# A nanobody against the strands and helix of a DUF1499 protein

A tryptophan on a beta strand, near a helix bearing glutamates, marks this site on a DUF1499 domain-containing protein from an unclassified Curtobacterium.

Target sequence: MRSSPWPSPASDEVEFRASAVLDVRRADEPVEALGARAIREALARPGWTHVVADQPWLYADDNEGRVLEALYEDCGICVNLTRFLLSTGSVIVDLQMRASVRDRFRVESLFEMIAGSLSVQEDR

Starting nanobody: EVQVVESGGGLVQPGGSLRLSCAASGFTYDDDFDNLAWYRQAPGNQHERVAIINERGETAYPDSVKGRFTISRDNAKNTGYLQMNSLKSEDTAVYYCARLDLEYDRGGLGLYWGQGTQVTVSS

Predicted structure:
């Protein structure tokens, strides 16, 4: 990893703020198609993107899905995107977690706790 | 470092049974967010996931094997199993065990596969 060669501007402009964004939508495709769609969406971003992984995952309460990991550049910062997609058959839950590669180690336990808490309670 | 070894394959007649084992070694034990899965590949075909189990013991199977295959895990032995019953000729394939671990790989998921074990169902 390169050391930072440029001077630090105001702190807000050189930092990437870690985030977790949850989206829920009606299931409109089989669970097998979630990975391919997620890859297409990642590659549609401006700039470079490298998809690192896309693999099946079984979440709590027998909810099947995919886990995708990608790297991309945002204003000179390498960002890790980890995307958790699960399907109940009726809805798709989409959790997108982002952190700079530099800071990911510091938030990894929190991200794992959030992802490990994913479940969808359906009536009955 | 981390190694996965499949075993238990062999030649069996249609309707027979086999139990496959998946031994893993060389990593720090962690239950928080892992999955274990069995895949198979016949010559000329794509990989097919035939079973998956999570850290809570919940399981899922595709329709092609549901009711015939059972995945299980023994965390104390760091070993997974696939019980295959009512075997058919179309189950003939190399079977692979995959360990999926998110927690300690920088920049990626930990995915560990073995060399596979051959299952042949002879009509």
């Amino acid at each position: 990893m390169r050391s930072s060669p440029w001077p630090s501007p105001a702190s807000d402009e050189v930092e990437f703020r870690a985030s977790a964004v949850l989206d829920v939508r009606r299931a409109d495709e089989p669970v097998e198609a979630l990975g391919a769609r997620a890859i297409r969406e990642a590659l549609a971003r401006p700039g470079w993107t490298h998809v690192v992984a896309d693999q099946p995952w079984l979440y709590a309460d027998d909810n099947e899905g995919r886990v995708l990991e990608a790297l991309y550049e945002d204003c000179g910062i390498c960002v890790n995107l980890t995307r958790f997609l699960l399907s109940t058959g009726s809805v798709i839950v989409d959790l997108q977690m982002r952190a700079s590669v530099r800071d990911r180690f510091r938030v990894e336990s929190l991200f794992e706790m959030i992802a490990g808490s994913l479940s969808v309670q359906e009536d009955r | 470092e981390v190694q996965v070894v499949e075993s238990g394959g062999g030649l069996v007649q249609p309707g027979g049974s086999l139990r496959l084992s998946c031994a893993a070694s060389g990593f720090t034990y962690d239950d928080d967010f892992d999955n274990l899965a069995w895949y198979r590949q016949a010559p000329g075909n794509q990989h097919e996931r035939v079973a998956i189990i999570n850290e809570r013991g919940e399981t899922a199977y595709p329709d092609s094997v549901k009711g015939r295959f059972t995945i299980s895990r023994d965390n104390a032995k760091n070993t997974g199993y696939l019980q295959m019953n009512s075997l058919k000729s179309e189950d003939t394939a190399v079977y692979y065990c995959a360990r999926l671990d998110l927690e300690y790989d920088r920049g990626g998921l930990g995915l560990y596969w073995g060399q596979g074990t051959q299952v042949t169902v002879s009509s």

All structures and outcomes here are computed, and none has been measured in a lab. Residues are numbered sequentially along each chain, without an antibody scheme. Every edit is in the binder, and each mutant is compared with the baseline, the best design so far.

## CDR1 and CDR3 along the helix and strands

Q: What do D to S at position 31 and E to G at position 103 do?

A: The calculation favors the pair, which becomes the baseline. The starting nanobody has no reliable placement, whereas this mutant settles with its S31 (CDR1) near target E112 and its G103 (CDR3) near target E108 and E112. Removing acids probably eases repulsion from these glutamates, though neither edit is tested alone.

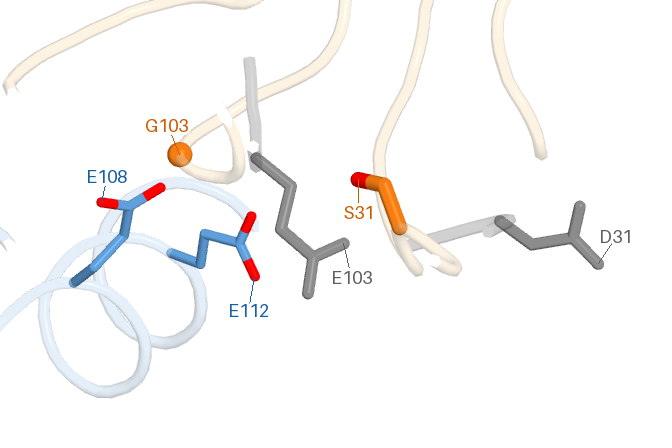
E to G at position 103 and D to S at position 31, with old side chains gray, new ones orange, and target E108 and E112 blue. Dashes in these pictures mark polar contacts in a single prediction; the text counts only contacts that most of the models share.

Q: How does G to Y at position 103 fare?

A: It is strongly disfavored. Glycine only grazes target E108 and E112, and with tyrosine the binder cannot be placed confidently. The loop may need glycine's small size or backbone freedom.

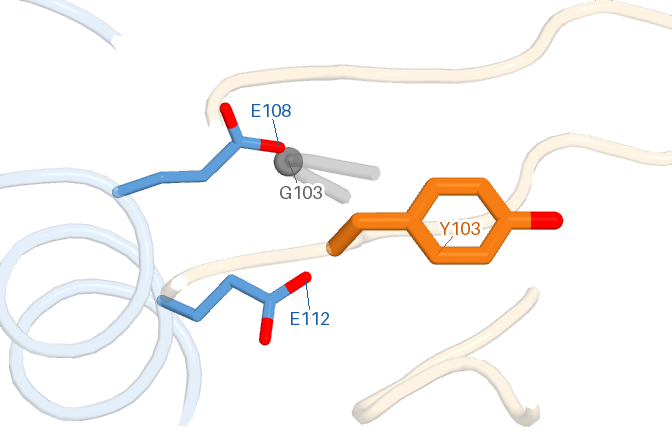
G to Y at position 103, laid onto the earlier pose beside target E108 and E112.

Q: What about L to Q at position 111, in CDR3?

A: This edit is favored and carried forward. Leucine rests against target Q55, and glutamine keeps that contact while adding a hydrogen bond, plausibly a better match for a polar neighbor. Elsewhere, binder E58 gains contact with target D62, and binder L100 with target P56.

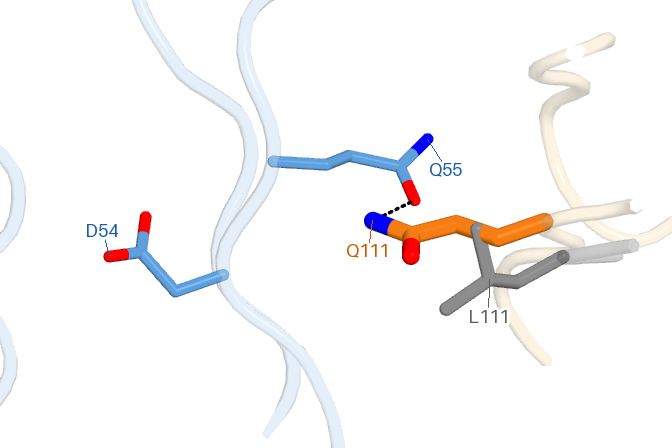
L to Q at position 111, with target D54 and Q55.

Q: What follows from L to F at position 102 with Q to F at position 111?

A: The calculation heavily disfavors this mutant. Binder L102 lies against target W57 and E112, and binder Q111 bonds to target Q55, but with both replaced no dependable pose remains. Crowding by a ring or loss of the hydrogen bond could be responsible.

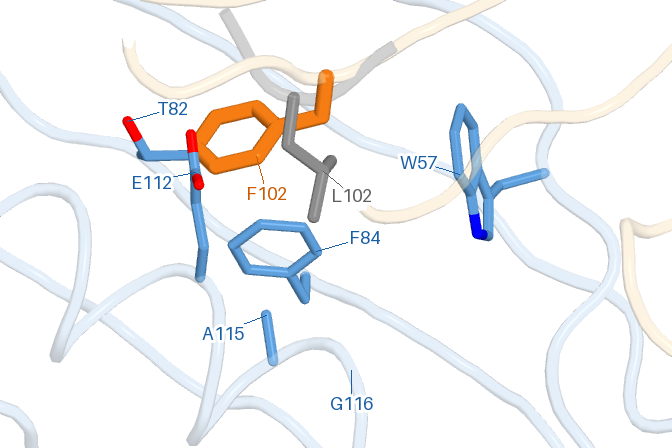
L to F at position 102, among target residues including W57, E112 and A115.

Q: And D to T at position 101 with Y to N at position 104?

A: These CDR3 edits are favored and join the baseline. Binder D101 merely brushes target Q55 and W57, while T101 makes a backbone hydrogen bond to Q55. Binder Y104 has backbone bonds to target E108 and E112, whereas N104 only skims F105 and E108. Binder L102 gains contacts with target V67 and R104, so the loop may be reseating as a whole.

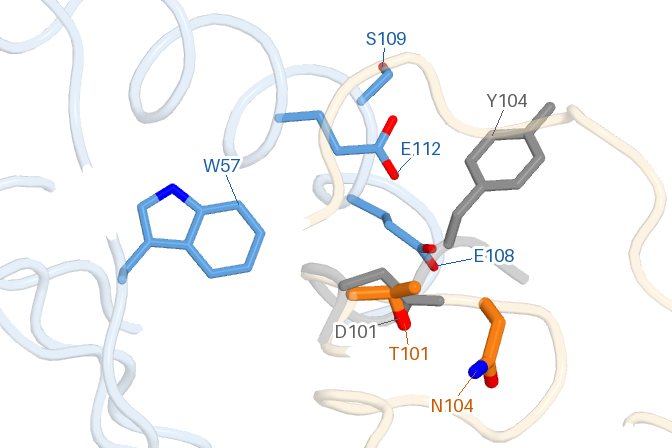
Y to N at position 104 and D to T at position 101, with target W57, E108, S109 and E112.

## CDR1 and CDR2 at the tryptophan strand

Q: What happens with D to P at position 34 and N to P at position 35?

A: The pair is sharply disfavored. In the baseline, binder D34 lightly touches target W57, while binder N35 lies against it and hydrogen-bonds to the backbone of target L58. The mutant has no credible pose, perhaps because proline restricts CDR1 and cannot donate that bond.

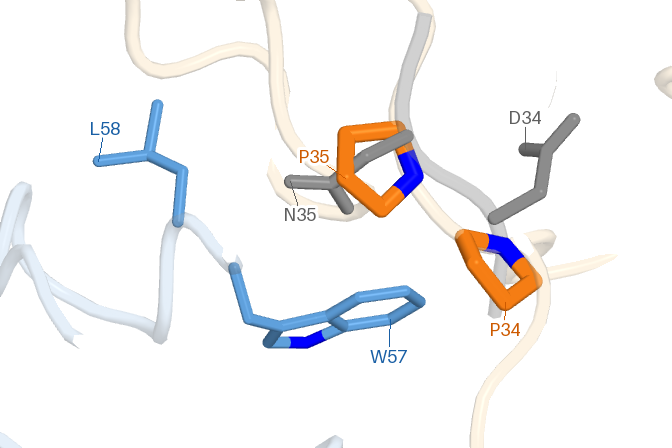
N to P at position 35 and D to P at position 34, laid onto the earlier pose beside target W57 and L58.

Q: How do N to I at position 35 and G to K at position 103 compare?

A: They are disfavored by a wide margin, and placement becomes uncertain. Isoleucine lacks the amide that bonds to target L58, and lysine adds bulk near target E108 and E112. Either could be at fault, even though lysine's charge complements those glutamates.

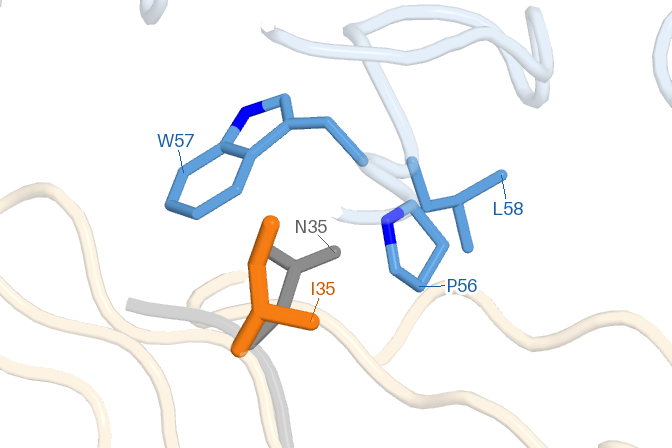
N to I at position 35, laid onto the earlier pose beside target P56, W57 and L58.

Q: What comes of I to V at position 52 and T to S at position 59, in CDR2?

A: The calculation favors them, and both are kept. Isoleucine touches target P56, W57 and L58, but valine reaches only L58. Binder position 59 stays at the fringe, near target L58 and D62. Some contacts around CDR2 disappear, while binder Y29 and D32 gain hydrogen bonds to target E112. Smaller side chains may let the binder lean toward the helix.

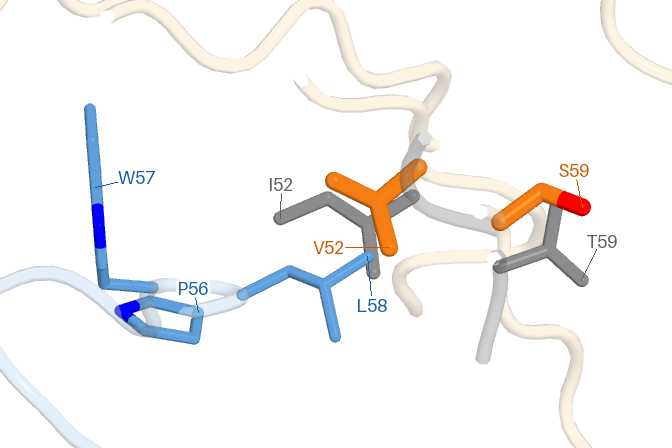
I to V at position 52 and T to S at position 59, with target P56, W57 and L58.

## The sheet face and the neighboring helix

Q: What is the effect of D to S at position 105 with L to N at position 109?

A: This CDR3 mutant is strongly disfavored, with no trustworthy pose. Binder D105 hardly meets target F105, but binder L109 nestles among target V67, L68, E69, T82 and F84. A polar amide in that largely nonpolar patch is the likelier cause, although the edits are not separated.

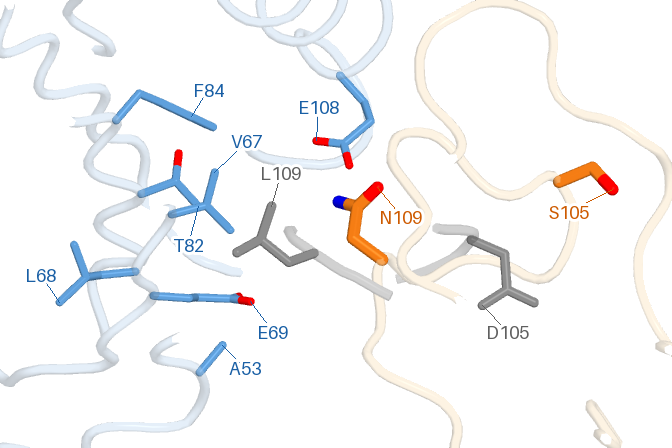
L to N at position 109 and D to S at position 105, laid onto the earlier pose near target V67, L68, E69, T82 and F84.

Q: What about F to H at position 33 with R to Y at position 106?

A: The calculation disfavors the combination. In CDR1, histidine keeps phenylalanine's contacts with target E112 and G116 but loses M113. In CDR3, tyrosine gives up arginine's salt bridge to target E69 and only grazes F105. Binder L109 also loses some packing, so several losses may contribute.

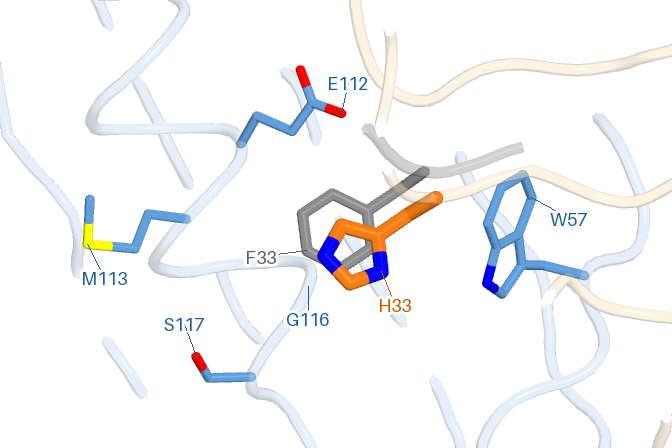
F to H at position 33, near target W57, E112, M113 and G116.

Q: How does Y to A at position 29, in CDR1, turn out?

A: It is heavily disfavored. Tyrosine lies against target E108 and hydrogen-bonds to E112, while alanine makes no lasting contact. Binder F33 and L102 lose helix contacts too, suggesting that the tyrosine steadies the surrounding interface.

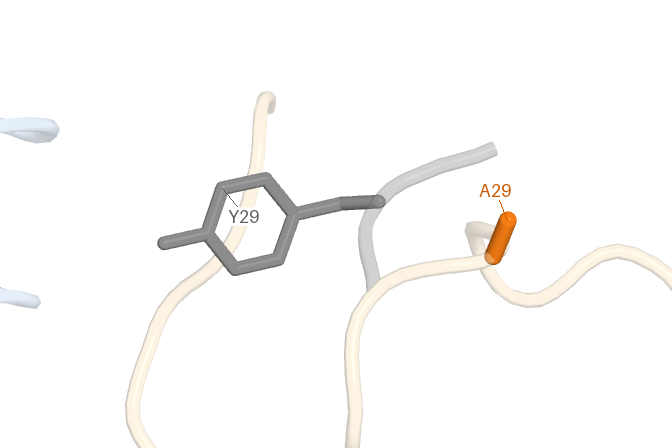
Y to A at position 29, with the old binder laid onto the new pose and no target residue near enough to draw.

Q: And G to V at position 108, in CDR3?

A: The calculation strongly disfavors it. Glycine's backbone hydrogen bond to target E108 gives way to valine's contact with target E69. Despite gains elsewhere, binder L109 loses packing against target L68 and E69. A branched side chain probably distorts this stretch of loop.

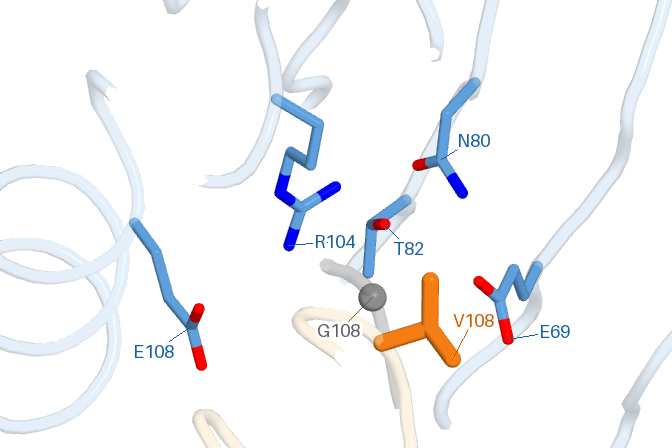
G to V at position 108, with target E69, N80, T82, R104 and E108.

## Around the tryptophan and out to the rim

Q: What does N to E at position 35 do?

A: This edit is greatly disfavored, leaving the binder without a convincing placement. Asparagine contacts target W57 and L58 and bonds to the L58 backbone. Glutamate, like isoleucine and proline, has no side-chain hydrogen bond donor, which may be what this spot needs.

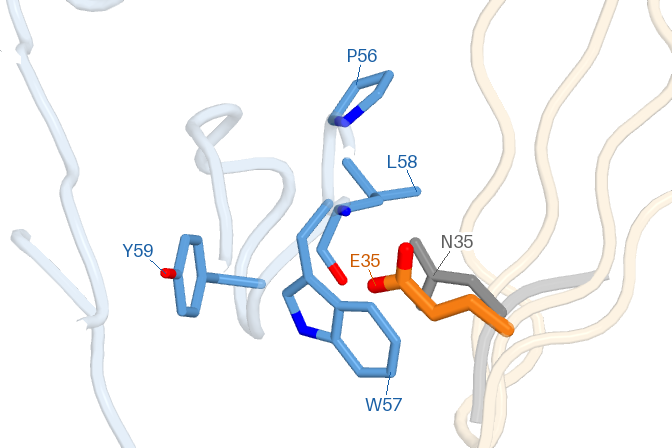
N to E at position 35, laid onto the earlier pose beside target P56, W57, L58 and Y59.

Q: How does L to N at position 102 fare?

A: The calculation disfavors it by a wide margin. Leucine fits among target W57, E112 and A115, and asparagine yields no reliable pose. The two are similar in size, so nonpolar character seems to matter here.

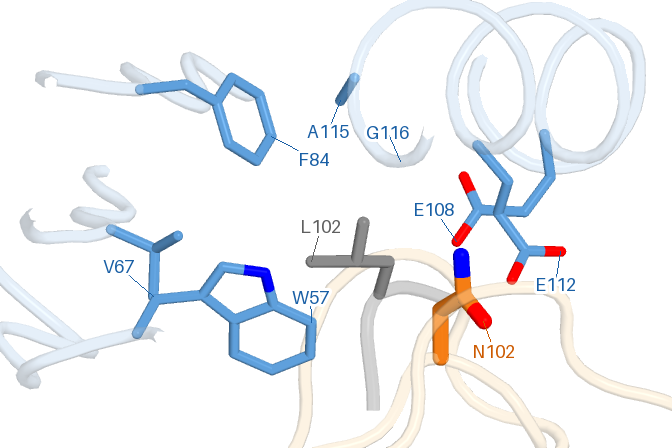
L to N at position 102, laid onto the earlier pose near target W57, E112 and A115.

Q: What happens with S to Y at position 59?

A: The calculation is about indifferent, and the baseline stays. Either residue only skims target L58 and D62. A few contacts shift elsewhere, but this rim position appears to have room for a ring.

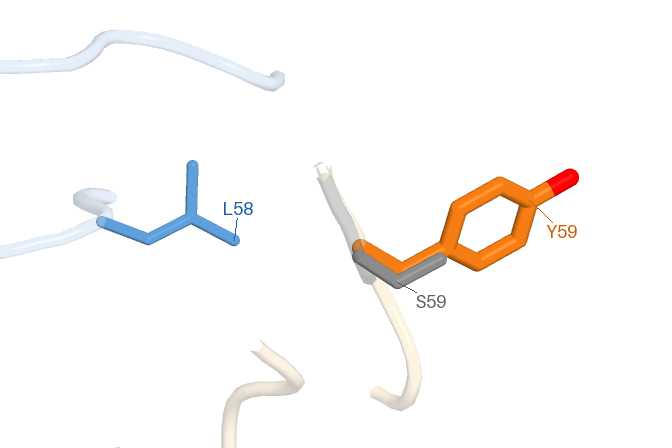
S to Y at position 59, beside target L58.

Q: What about F to Y at position 33 with S to T at position 59?

A: The result is essentially neutral, and neither edit is kept. Tyrosine retains contact with target E112 and G116, losing M113 but adding a backbone hydrogen bond to E112, which may compensate. Threonine remains as peripheral as serine.

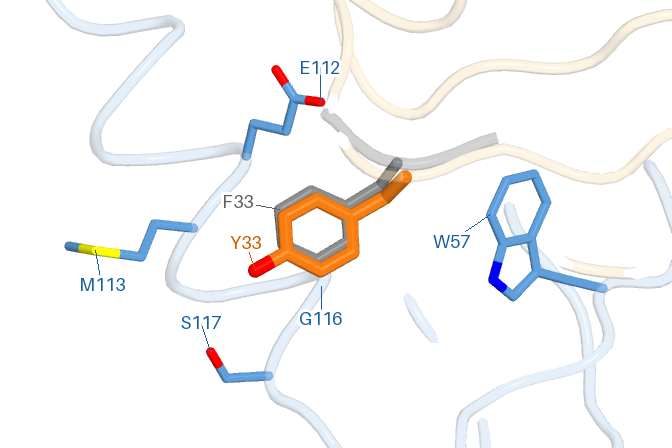
F to Y at position 33, near target W57, E112, M113 and G116.

## The whole interface

The best design carries S31, V52, S59, T101, G103, N104 and Q111. The calculation favors it far above the start and predicts its interface with confidence.

Final sequence: EVQVVESGGGLVQPGGSLRLSCAASGFTYDSDFDNLAWYRQAPGNQHERVAVINERGESAYPDSVKGRFTISRDNAKNTGYLQMNSLKSEDTAVYYCARLTLGNDRGGLGQYWGQGTQVTVSS

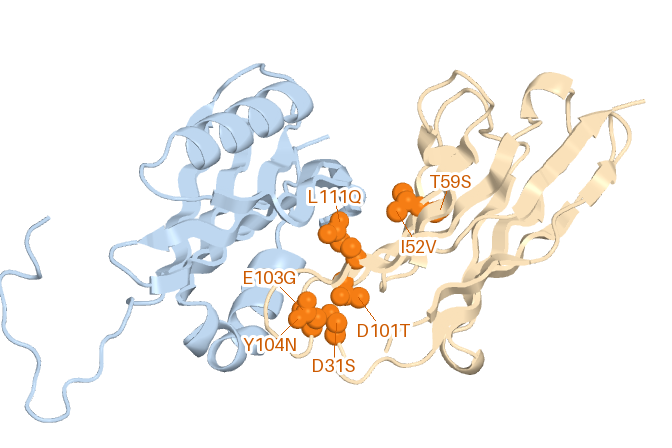
The final complex, with the target pale blue, the binder pale orange, and side chains that differ from the start as orange spheres.

The predictions favor a binder with leucines at 102, between target W57 and the helix, and at 109, on the patch around target V67 and F84. They favor aromatic residues along the helix: tyrosine at binder position 29, and phenylalanine or apparently tyrosine at 33. Amides suit the strands, with binder N35 bonding to the target L58 backbone and binder Q111 to target Q55. Binder R49, R56 and R106 form modelled salt bridges with target E64, D61 and E69, though none is tested alone.

The predictions also favor glycine at binder positions 103 and 108, while position 59 tolerates variety. They weigh against adding bulk at those glycines, trimming Y29, replacing N35 or making L102 polar. On the evidence of paired edits, they also discourage a polar residue at 109 and acids facing target E108 and E112.